A protein surface that mixes charged side chains with nonpolar ones poses a problem for any binder: covering the nonpolar parts can pay, but stripping water from the charges beside them has a cost. The oxidoreductase HTATIP2 presented such a surface, mostly helical, to the nanobody followed here. All structures and changes in binding described below came from computational prediction, and none was observed in an experiment.

Target sequence: MAAPGGGGSCFVLGASGATGQALLKELCAQRPFSRVTVIGRRQMSLPEGCGVAVEQAVVDFERLGEHADAFRGHDVGFCCLGTTRSKAGADGFVRVDRDYVAQAAELARAGGCKHFVLQSSQGANERSNFLYLRVKGEVEKLVEAVGFDRCTILRPAVLLCARQEFRPAEWITQRVLGFGARFFPTAYSVPVETVARAMVACVVQPSGEKVEVLENKAIHQLGKAVPQLGT

Starting nanobody: EVQLLESGGGEVQPGGSLRLSCAASGFTVSSYPLSWYRQAPGKQREWVSVIVRPDFTLYAESVKGRFTISRDNAKNTLYLQMSSLRAEDTAVYYCAKGITPRSPFLLAYWGQGTLVTVKP

Predicted starting complex, target first:
């Protein structure tokens, strides 16, 4: 658990993606940790002026077991890792969104991580006929089975990106779902910044539950803009 | 010493069935996630199935509905029941054990493999 006033260490998987970039900005702004490690397949640009020590660990996800040191010594792990079927094909999607995530969670637990925070998806269900939702449901069960002291699973609906990334399939889905999405209520969508704030909120507050699943509405509630950290 | 020994491979016609066995020693099969992998000629080894607990099994999409992973704790043996076999199932099949009781995909121990050939 993050200590009040910015102690401890966390890692971030998938920091180059839309939610991951938003999360890194929030970690820099709110400073719940004194050290942040970005774990990825290549070096990325870090936010300028971040008052938190940010390290980068470049790893080969195909041989993740050889990179156990990158996962050692963190209190909290955030996982925003993911790709799309159109980008990686069906097999590549499963490889990234399930296999890499499950292996990373296993290494994190072995390395002492107490709280793992997973970005999943609304509708995740290991029994789904749809590959995307089935894989998300399978990875949720795998991460739960790792046995962290706390496991938080966020199930956001359609992600609304600020302007850095447009997801055409999600845009088309949003229009096909009809008038409900046009009002943008909590049922059908969520800004990536709201997801990032919710991820930070869930690690800075106590919880009575070992496993907590946050559906899209709860993500909106937790991810409302918060005052500057000073408590 | 951890050892895994596969058996039950052989030649089969398309649509046929085989049951692979993986006899384990040096650990209790009920205490660890156990996996089957396969490697076709000229291809990379690929995951087939894992049993994490009796009520938690996962399968590769290419075998779902046709293969069933199970274990017999009394015989300390992992099984893969294969049915509706196709030519693309031809491969050397390996069983594998996780590093820890919570490591379904971080694997430390592998068997020697057993060859399954599905005739065209």
């Amino acid at each position: 658990m993050a200590a009040p006033g910015g102690g401890g260490s966390c890692f971030v998987l998938g920091a180059s993606g839309a939610t991951g970039q938003a999360l890194l900005k929030e970690l820099c702004a709110q400073r719940p940790f004194s050290r942040v490690t970005v774990i990825g397949r290549r070096q990325m640009s870090l936010p300028e002026g971040c008052g938190v020590a940010v390290e980068q660990a470049v790893v080969d996800f195909e041989r993740l077991g050889e990179h156990a040191d990158a996962f050692r010594g963190h209190d909290v792990g955030f996982c925003c890792l993911g790709t799309t079927r159109s980008k990686a094909g069906a097999d590549g999607f499963v490889r990234v969104d399930r296999d890499y995530v499950a292996q990373a969670a296993e290494l994190a637990r072995a390395g002492g991580c107490k709280h793992f925070v997973l970005q999943s998806s609304q509708g995740a269900n290991e029994r789904s006929n749809f590959l995307y939702l089935r894989v998300k449901g399978e990875v949720e069960k795998l991460v739960e089975a790792v046995g962290f002291d706390r496991c938080t699973i966020l199930r956001p609906a359609v992600l609304l990106c600020a302007r850095q990334e447009f997801r055409p399939a999600e845009w088309i889905t949003q229009r096909v779902l009809g008038f409900g999405a046009r009002f943008f209520p909590t049922a059908y969508s969520v800004p990536v910044e709201t997801v990032a704030r919710a991820m930070v909120a869930c690690v800075v507050q106590p919880s009575g539950e070992k496993v907590e699943v946050l559906e899209n509405k709860a993500i909106h509630q937790l991810g409302k803009a918060v005052p500057q950290l000073g408590t | 010493e951890v050892q895994l020994l596969e058996s039950g491979g052989g030649e089969v016609q398309p649509g046929g069935s085989l049951r692979l066995s993986c006899a384990a020693s040096g650990f209790t099969v009920s205490s660890y996630p156990l996996s089957w992998y396969r490697q076709a000629p000229g291809k990379q080894r690929e995951w087939v199935s894992v049993i994490v607990r009796p009520d938690f099994t996962l399968y590769a999409e290419s075998v779902k509905g046709r293969f069933t992973i199970s274990r017999d704790n009394a015989k300390n043996t992992l099984y893969l029941q294969m049915s509706s076999l196709r030519a693309e199932d031809t491969a050397v099949y390996y069983c594998a054990k996780g590093i820890t009781p919570r490591s379904p995909f971080l694997l430390a121990y592998w068997g020697q493999g057993t060859l399954v050939t599905v005739k065209p």

Residues are numbered sequentially along each chain, without an antibody numbering scheme. At the start, the nanobody's CDR3 loop laid P104, F105 and L106 around the target's E106. From CDR2, F56 and L58 rested against the target's L142 and its neighbours, while framework residue W47 met the target's R98. Each step mutated the working design, meaning the best one so far, and was judged against it.

The first step, P104->I in CDR3, raised predicted affinity. Proline had rested against the target's E106, whereas isoleucine formed a backbone hydrogen bond to that glutamate and reached the target's L142. Proline lacks the amide hydrogen that other residues can donate, so replacing it probably supplied a donor along with a longer nonpolar side chain. The mutation was kept.

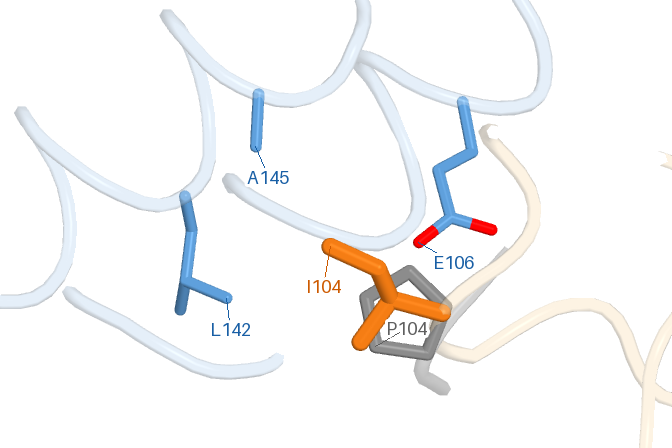
P104->I, with the old side chain in gray, the new one in orange, and target residues E106, L142 and A145 in blue. The close-ups each come from a single predicted structure, whose polar contacts are dashed; the text goes by what most predictions agree on, which may be fewer bonds.

Next, P33->H in CDR1 and V52->T in CDR2 were made together, and predicted binding improved. Neither original residue had touched the target consistently. Both replacements lay against the target's A145, and H33 also hydrogen-bonded to its backbone. Elsewhere, the nanobody's F56, L58 and R102 gained packing with the target's E126, R98 and R109, respectively, while F105 lost touch with target L142. Both mutations were carried forward, though their shares of the gain could not be separated.

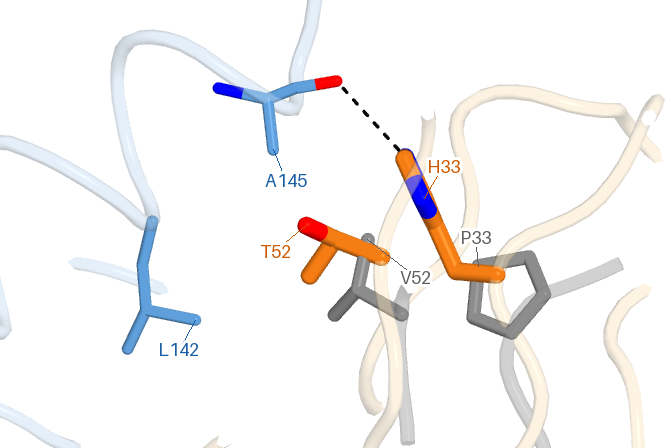
P33->H and V52->T beside target residues L142 and A145.

With L106->E in CDR3, predicted affinity fell sharply. Leucine had nestled against the target's E106 and L107. The new glutamate retained the backbone hydrogen bond to target E106, but gave up the packing and put one negative charge near another. Repulsion and lost nonpolar contact probably both contributed, and leucine stayed.

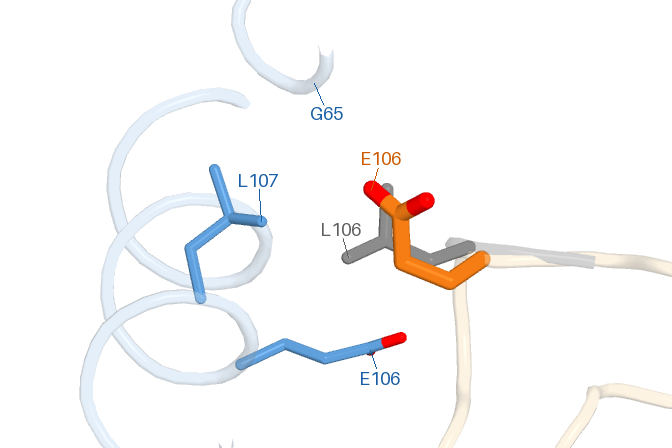
L106->E on the nanobody, with target residues G65, E106 and L107.

I104->T reduced predicted binding. Threonine preserved the backbone hydrogen bond to the target's E106 but no longer reached L142. The nanobody's F56 also lost contact with that target leucine, and L58 parted from target R98. This suggested that isoleucine offered more than a free backbone amide, and it remained in the working design.

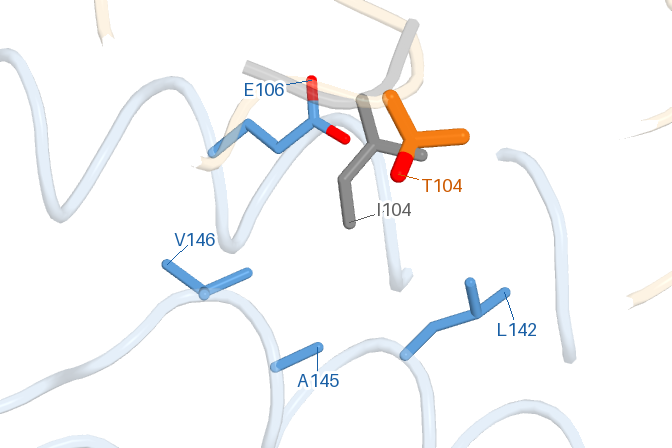
I104->T with target residues E106, L142, A145 and V146.

At the same position, I104->V caused a large fall in predicted affinity. Where isoleucine had engaged the target's E106 and L142, the valine variant could not be placed reliably on the target. Valine is one carbon shorter, so reach may have mattered, but that did not explain why it fared worse than the similarly sized threonine. It was discarded.

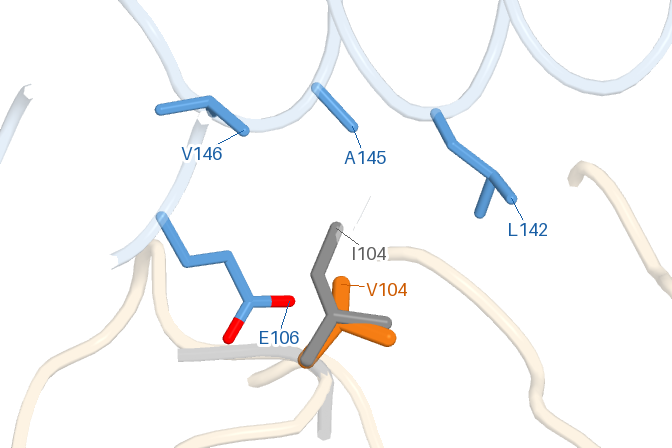
I104->V with target residues E106, L142, A145 and V146.

Predicted binding was greatly reduced by T52->F in CDR2. Threonine had sat against the target's A145, and with phenylalanine no dependable binding geometry emerged. Valine and threonine, both compact, had been accommodated here, so an aromatic ring may have been too bulky so close to the helix. T52 was retained.

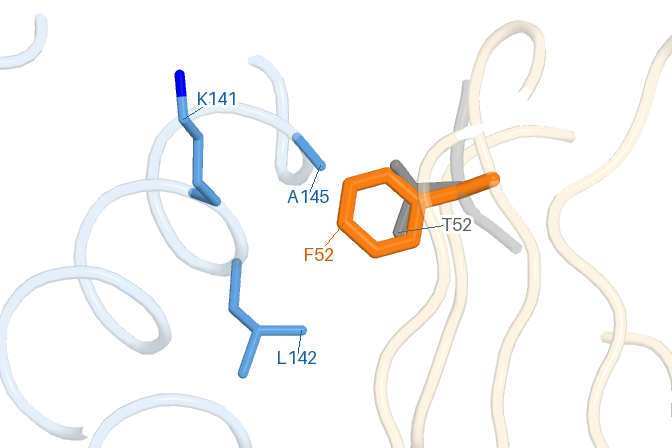
T52->F near target residues K141, L142 and A145.

L58->Y, also in CDR2, lowered predicted affinity steeply. Leucine had fitted among the target's R98, E138 and L142, a reminder that charged residues also offer hydrocarbon stems for packing. The tyrosine variant's placement was too uncertain to interpret, although its larger, rigid ring might not have suited that space. The working design kept L58.

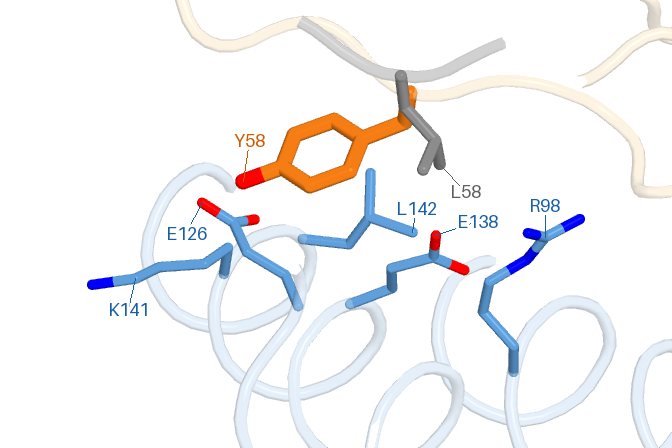
L58->Y among target residues R98, E126, E138, K141 and L142.

Back in CDR3, F105->L reduced predicted binding. Phenylalanine had covered the target's A102 and Q103. Leucine held on to Q103 and the backbone hydrogen bond to target E106, but exchanged A102 for D99. Its loop neighbours gained some packing, while the nanobody's F56 lost target L142. A broad, flat ring plausibly covered the helix beside the small alanine better than a branched chain could, and F105 stayed.

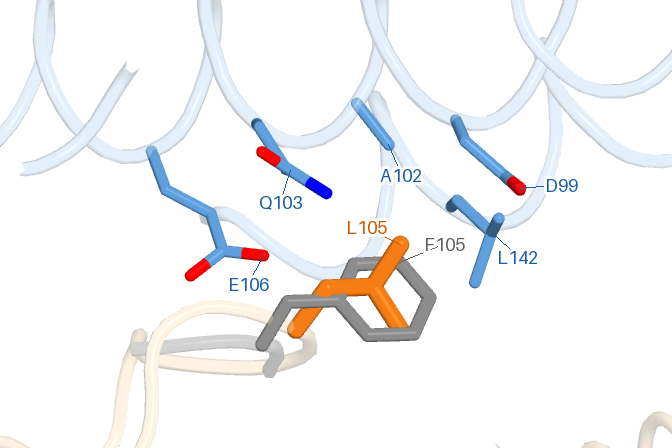
F105->L with target residues D99, A102, Q103, E106 and L142.

When F56->R was made in CDR2, predicted affinity dropped a long way. The ring had lain against the target's E126, E138, K141 and L142. Nearby glutamates might seem to invite an arginine, yet the variant yielded no trustworthy model of the complex. The patch may have served mainly as a packing surface, with K141 also opposing a positive charge. The mutation was dropped.

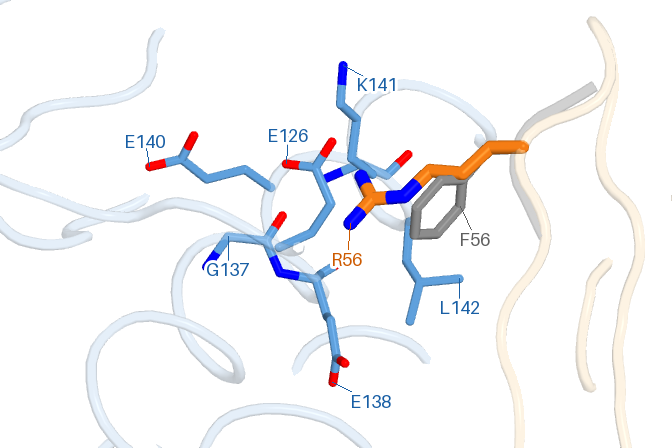
F56->R laid onto the earlier design's pose, with target residues including E126, E138, K141 and L142.

F105->K strongly reduced predicted binding. Phenylalanine had packed against the target's A102 and Q103 and bonded through its backbone to E106, but the lysine variant found no well-defined position on the target. Together with the leucine result, this suggested that ring packing was worth more here than a possible attraction to nearby acidic residues. The working design was left as it was.

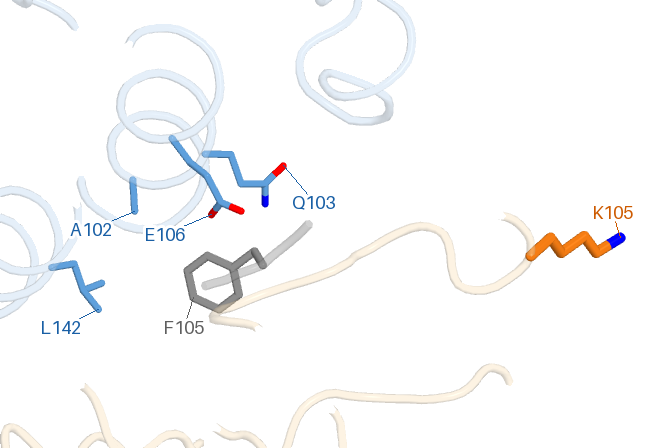
F105->K superimposed on the earlier design's pose, with target residues A102, Q103, E106 and L142.

Predicted affinity rose with R102->G in CDR3. Arginine had leaned on the target's R109 and V146 and hydrogen-bonded to the backbone of V146 and G147, but it had also held its positive charge close to that of R109. Glycine only grazed the target's A145 and V146. Relief from repulsion apparently outweighed the lost interactions, so even a well-connected residue could be a liability. G102 entered the working design.

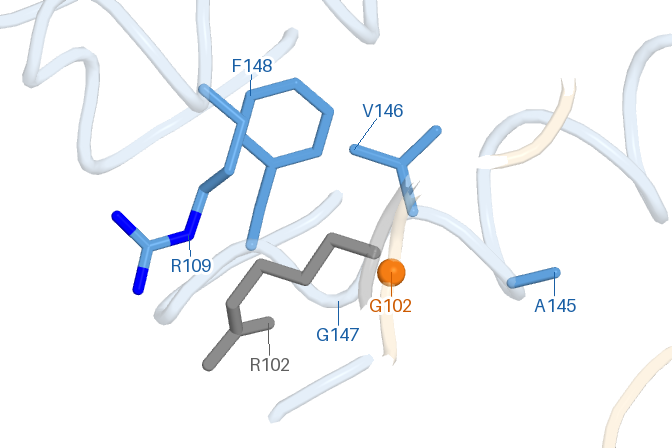
R102->G with target residues R109, A145, V146, G147 and F148.

Next door, S103->T lowered predicted affinity. Serine and threonine alike made only glancing contact with the target's E106, so the contacts did not explain the loss. Threonine's branch close to the backbone could have altered the loop's preferred shape, but that remained conjecture. Serine was kept.

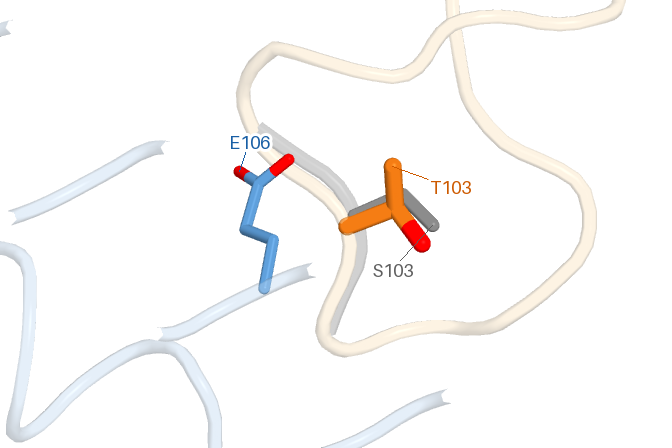
S103->T beside target residue E106.

L106->I improved predicted binding. Like leucine, isoleucine packed against the target's E106 and L107 and made the backbone hydrogen bond to E106. The visible difference lay nearby, where the nanobody's I104 added packing against that same glutamate. Moving the side chain's branch point may have adjusted how the loop sat while preserving its nonpolar character. The mutation was carried forward.

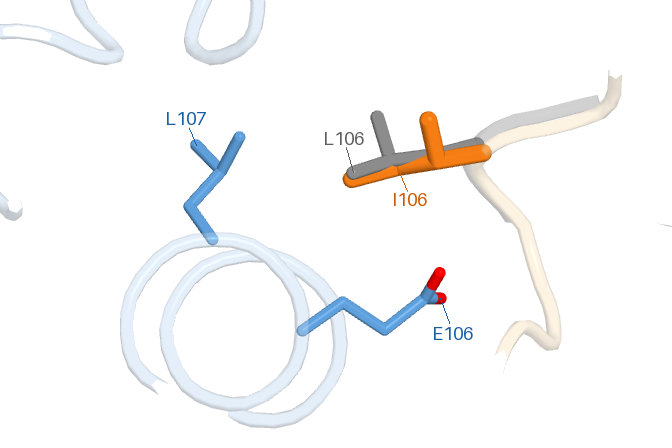
L106->I on the nanobody, with target residues E106 and L107.

After I106->R, predicted affinity was far lower. Arginine reproduced isoleucine's contacts with the target's E106 and L107, and framework residue K64 even gained a salt bridge to target E138, so the contacts alone gave no explanation. One possibility was the cost of partly burying a charge, which would also fit the earlier glutamate result. I106 stayed.

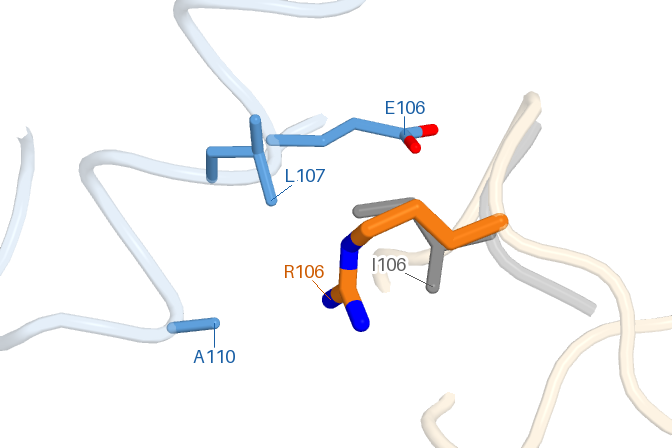
I106->R on the nanobody, with target residues E106, L107 and A110.

The paired CDR3 mutations S103->F and I106->V greatly reduced predicted binding. Serine had only brushed the target's E106, while isoleucine had engaged both E106 and L107. The variant could not be positioned with any certainty, and the cause could have been added bulk at 103, a shorter side chain at 106, or both. Neither mutation was kept.

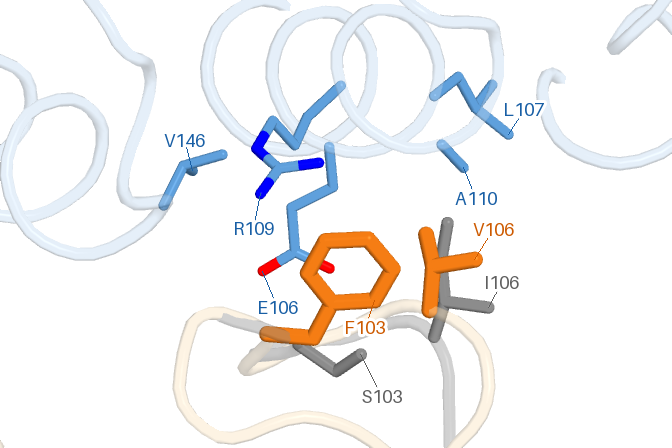
S103->F and I106->V with target residues E106, L107, R109, A110 and V146.

G102->F raised predicted affinity. Glycine had scarcely met the target, whereas phenylalanine lay against its R109 and A110. An uncharged ring can rest along an arginine without repulsion, which plausibly explained why it surpassed both earlier residues here. The nanobody's P54 and I106 also gained contact with target A145 and G65, respectively, and K64 formed a salt bridge to target E138. Although F56 stopped packing against target E138, and I104 against target E106, the variant became the working design.

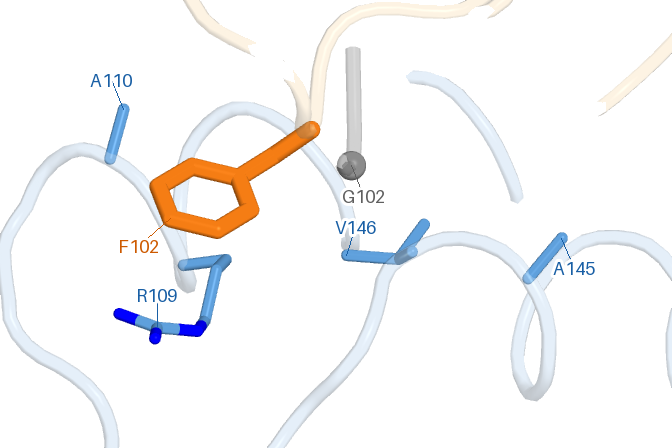
G102->F with target residues R109, A110, A145 and V146.

With F105->Y, predicted binding was reduced. Phenylalanine by then touched the target's L142 again, as well as A102 and Q103. Tyrosine kept A102, Q103 and the backbone hydrogen bond to target E106, but lost L142. The nanobody's P54 also came away from target A145, and I106 from target G65 and Q103. Accommodating the added hydroxyl may have shifted the nanobody, and phenylalanine was retained.

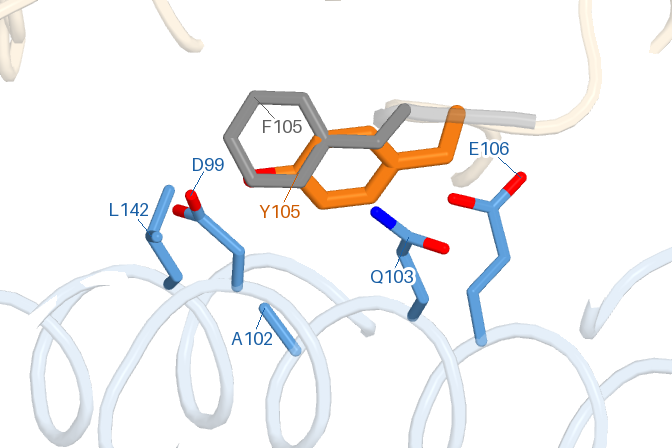
F105->Y with target residues D99, A102, Q103, E106 and L142.

The best design overall therefore carried P33->H, V52->T, R102->F, P104->I and L106->I. Its predicted binding was much improved over that of the starting nanobody, and its interface was modelled with confidence.

Final nanobody: EVQLLESGGGEVQPGGSLRLSCAASGFTVSSYHLSWYRQAPGKQREWVSVITRPDFTLYAESVKGRFTISRDNAKNTLYLQMSSLRAEDTAVYYCAKGITPFSIFILAYWGQGTLVTVKP

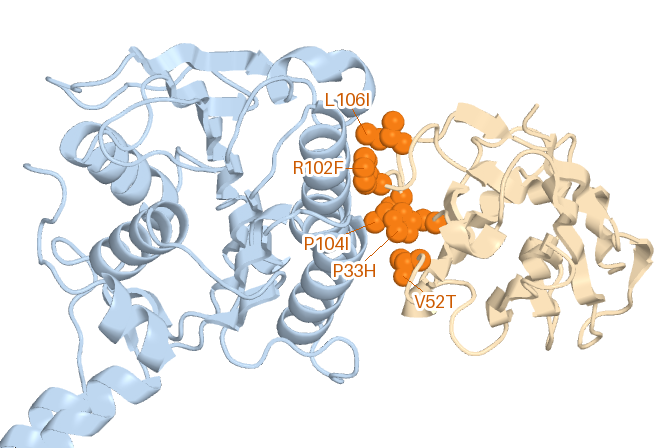
The whole final complex, with the target in pale blue, the nanobody in pale orange, and side chains that differ from the start as orange spheres.

Against this target, the predictions favored a CDR3 that presented nonpolar side chains while its backbone at 104, 105 and 106 hydrogen-bonded to the target's E106. Among the residues tried, they preferred phenylalanine at 102 against target R109 and A110, isoleucine at 104 against L142, phenylalanine at 105 over A102 and Q103, and isoleucine at 106 beside L107. Outside that loop, they favored the nanobody's H33 and compact T52 as a pair at target A145, with F56 and L58 covering target L142 and the charged residues around it. Framework residues W47 and K64 also made contacts but were never varied.

The predictions disfavored the charges tried at nanobody positions 56, 102, 105 and 106, even where an opposite charge lay nearby, as well as aromatic bulk at 52 and 58. Seemingly modest changes were also predicted to cost affinity: a shorter side chain at 104, threonine for serine at 103, and leucine or tyrosine at 105. Despite the many charges on this surface, modelled binding was best served by closely fitted, largely nonpolar side chains and by hydrogen bonds involving the backbone.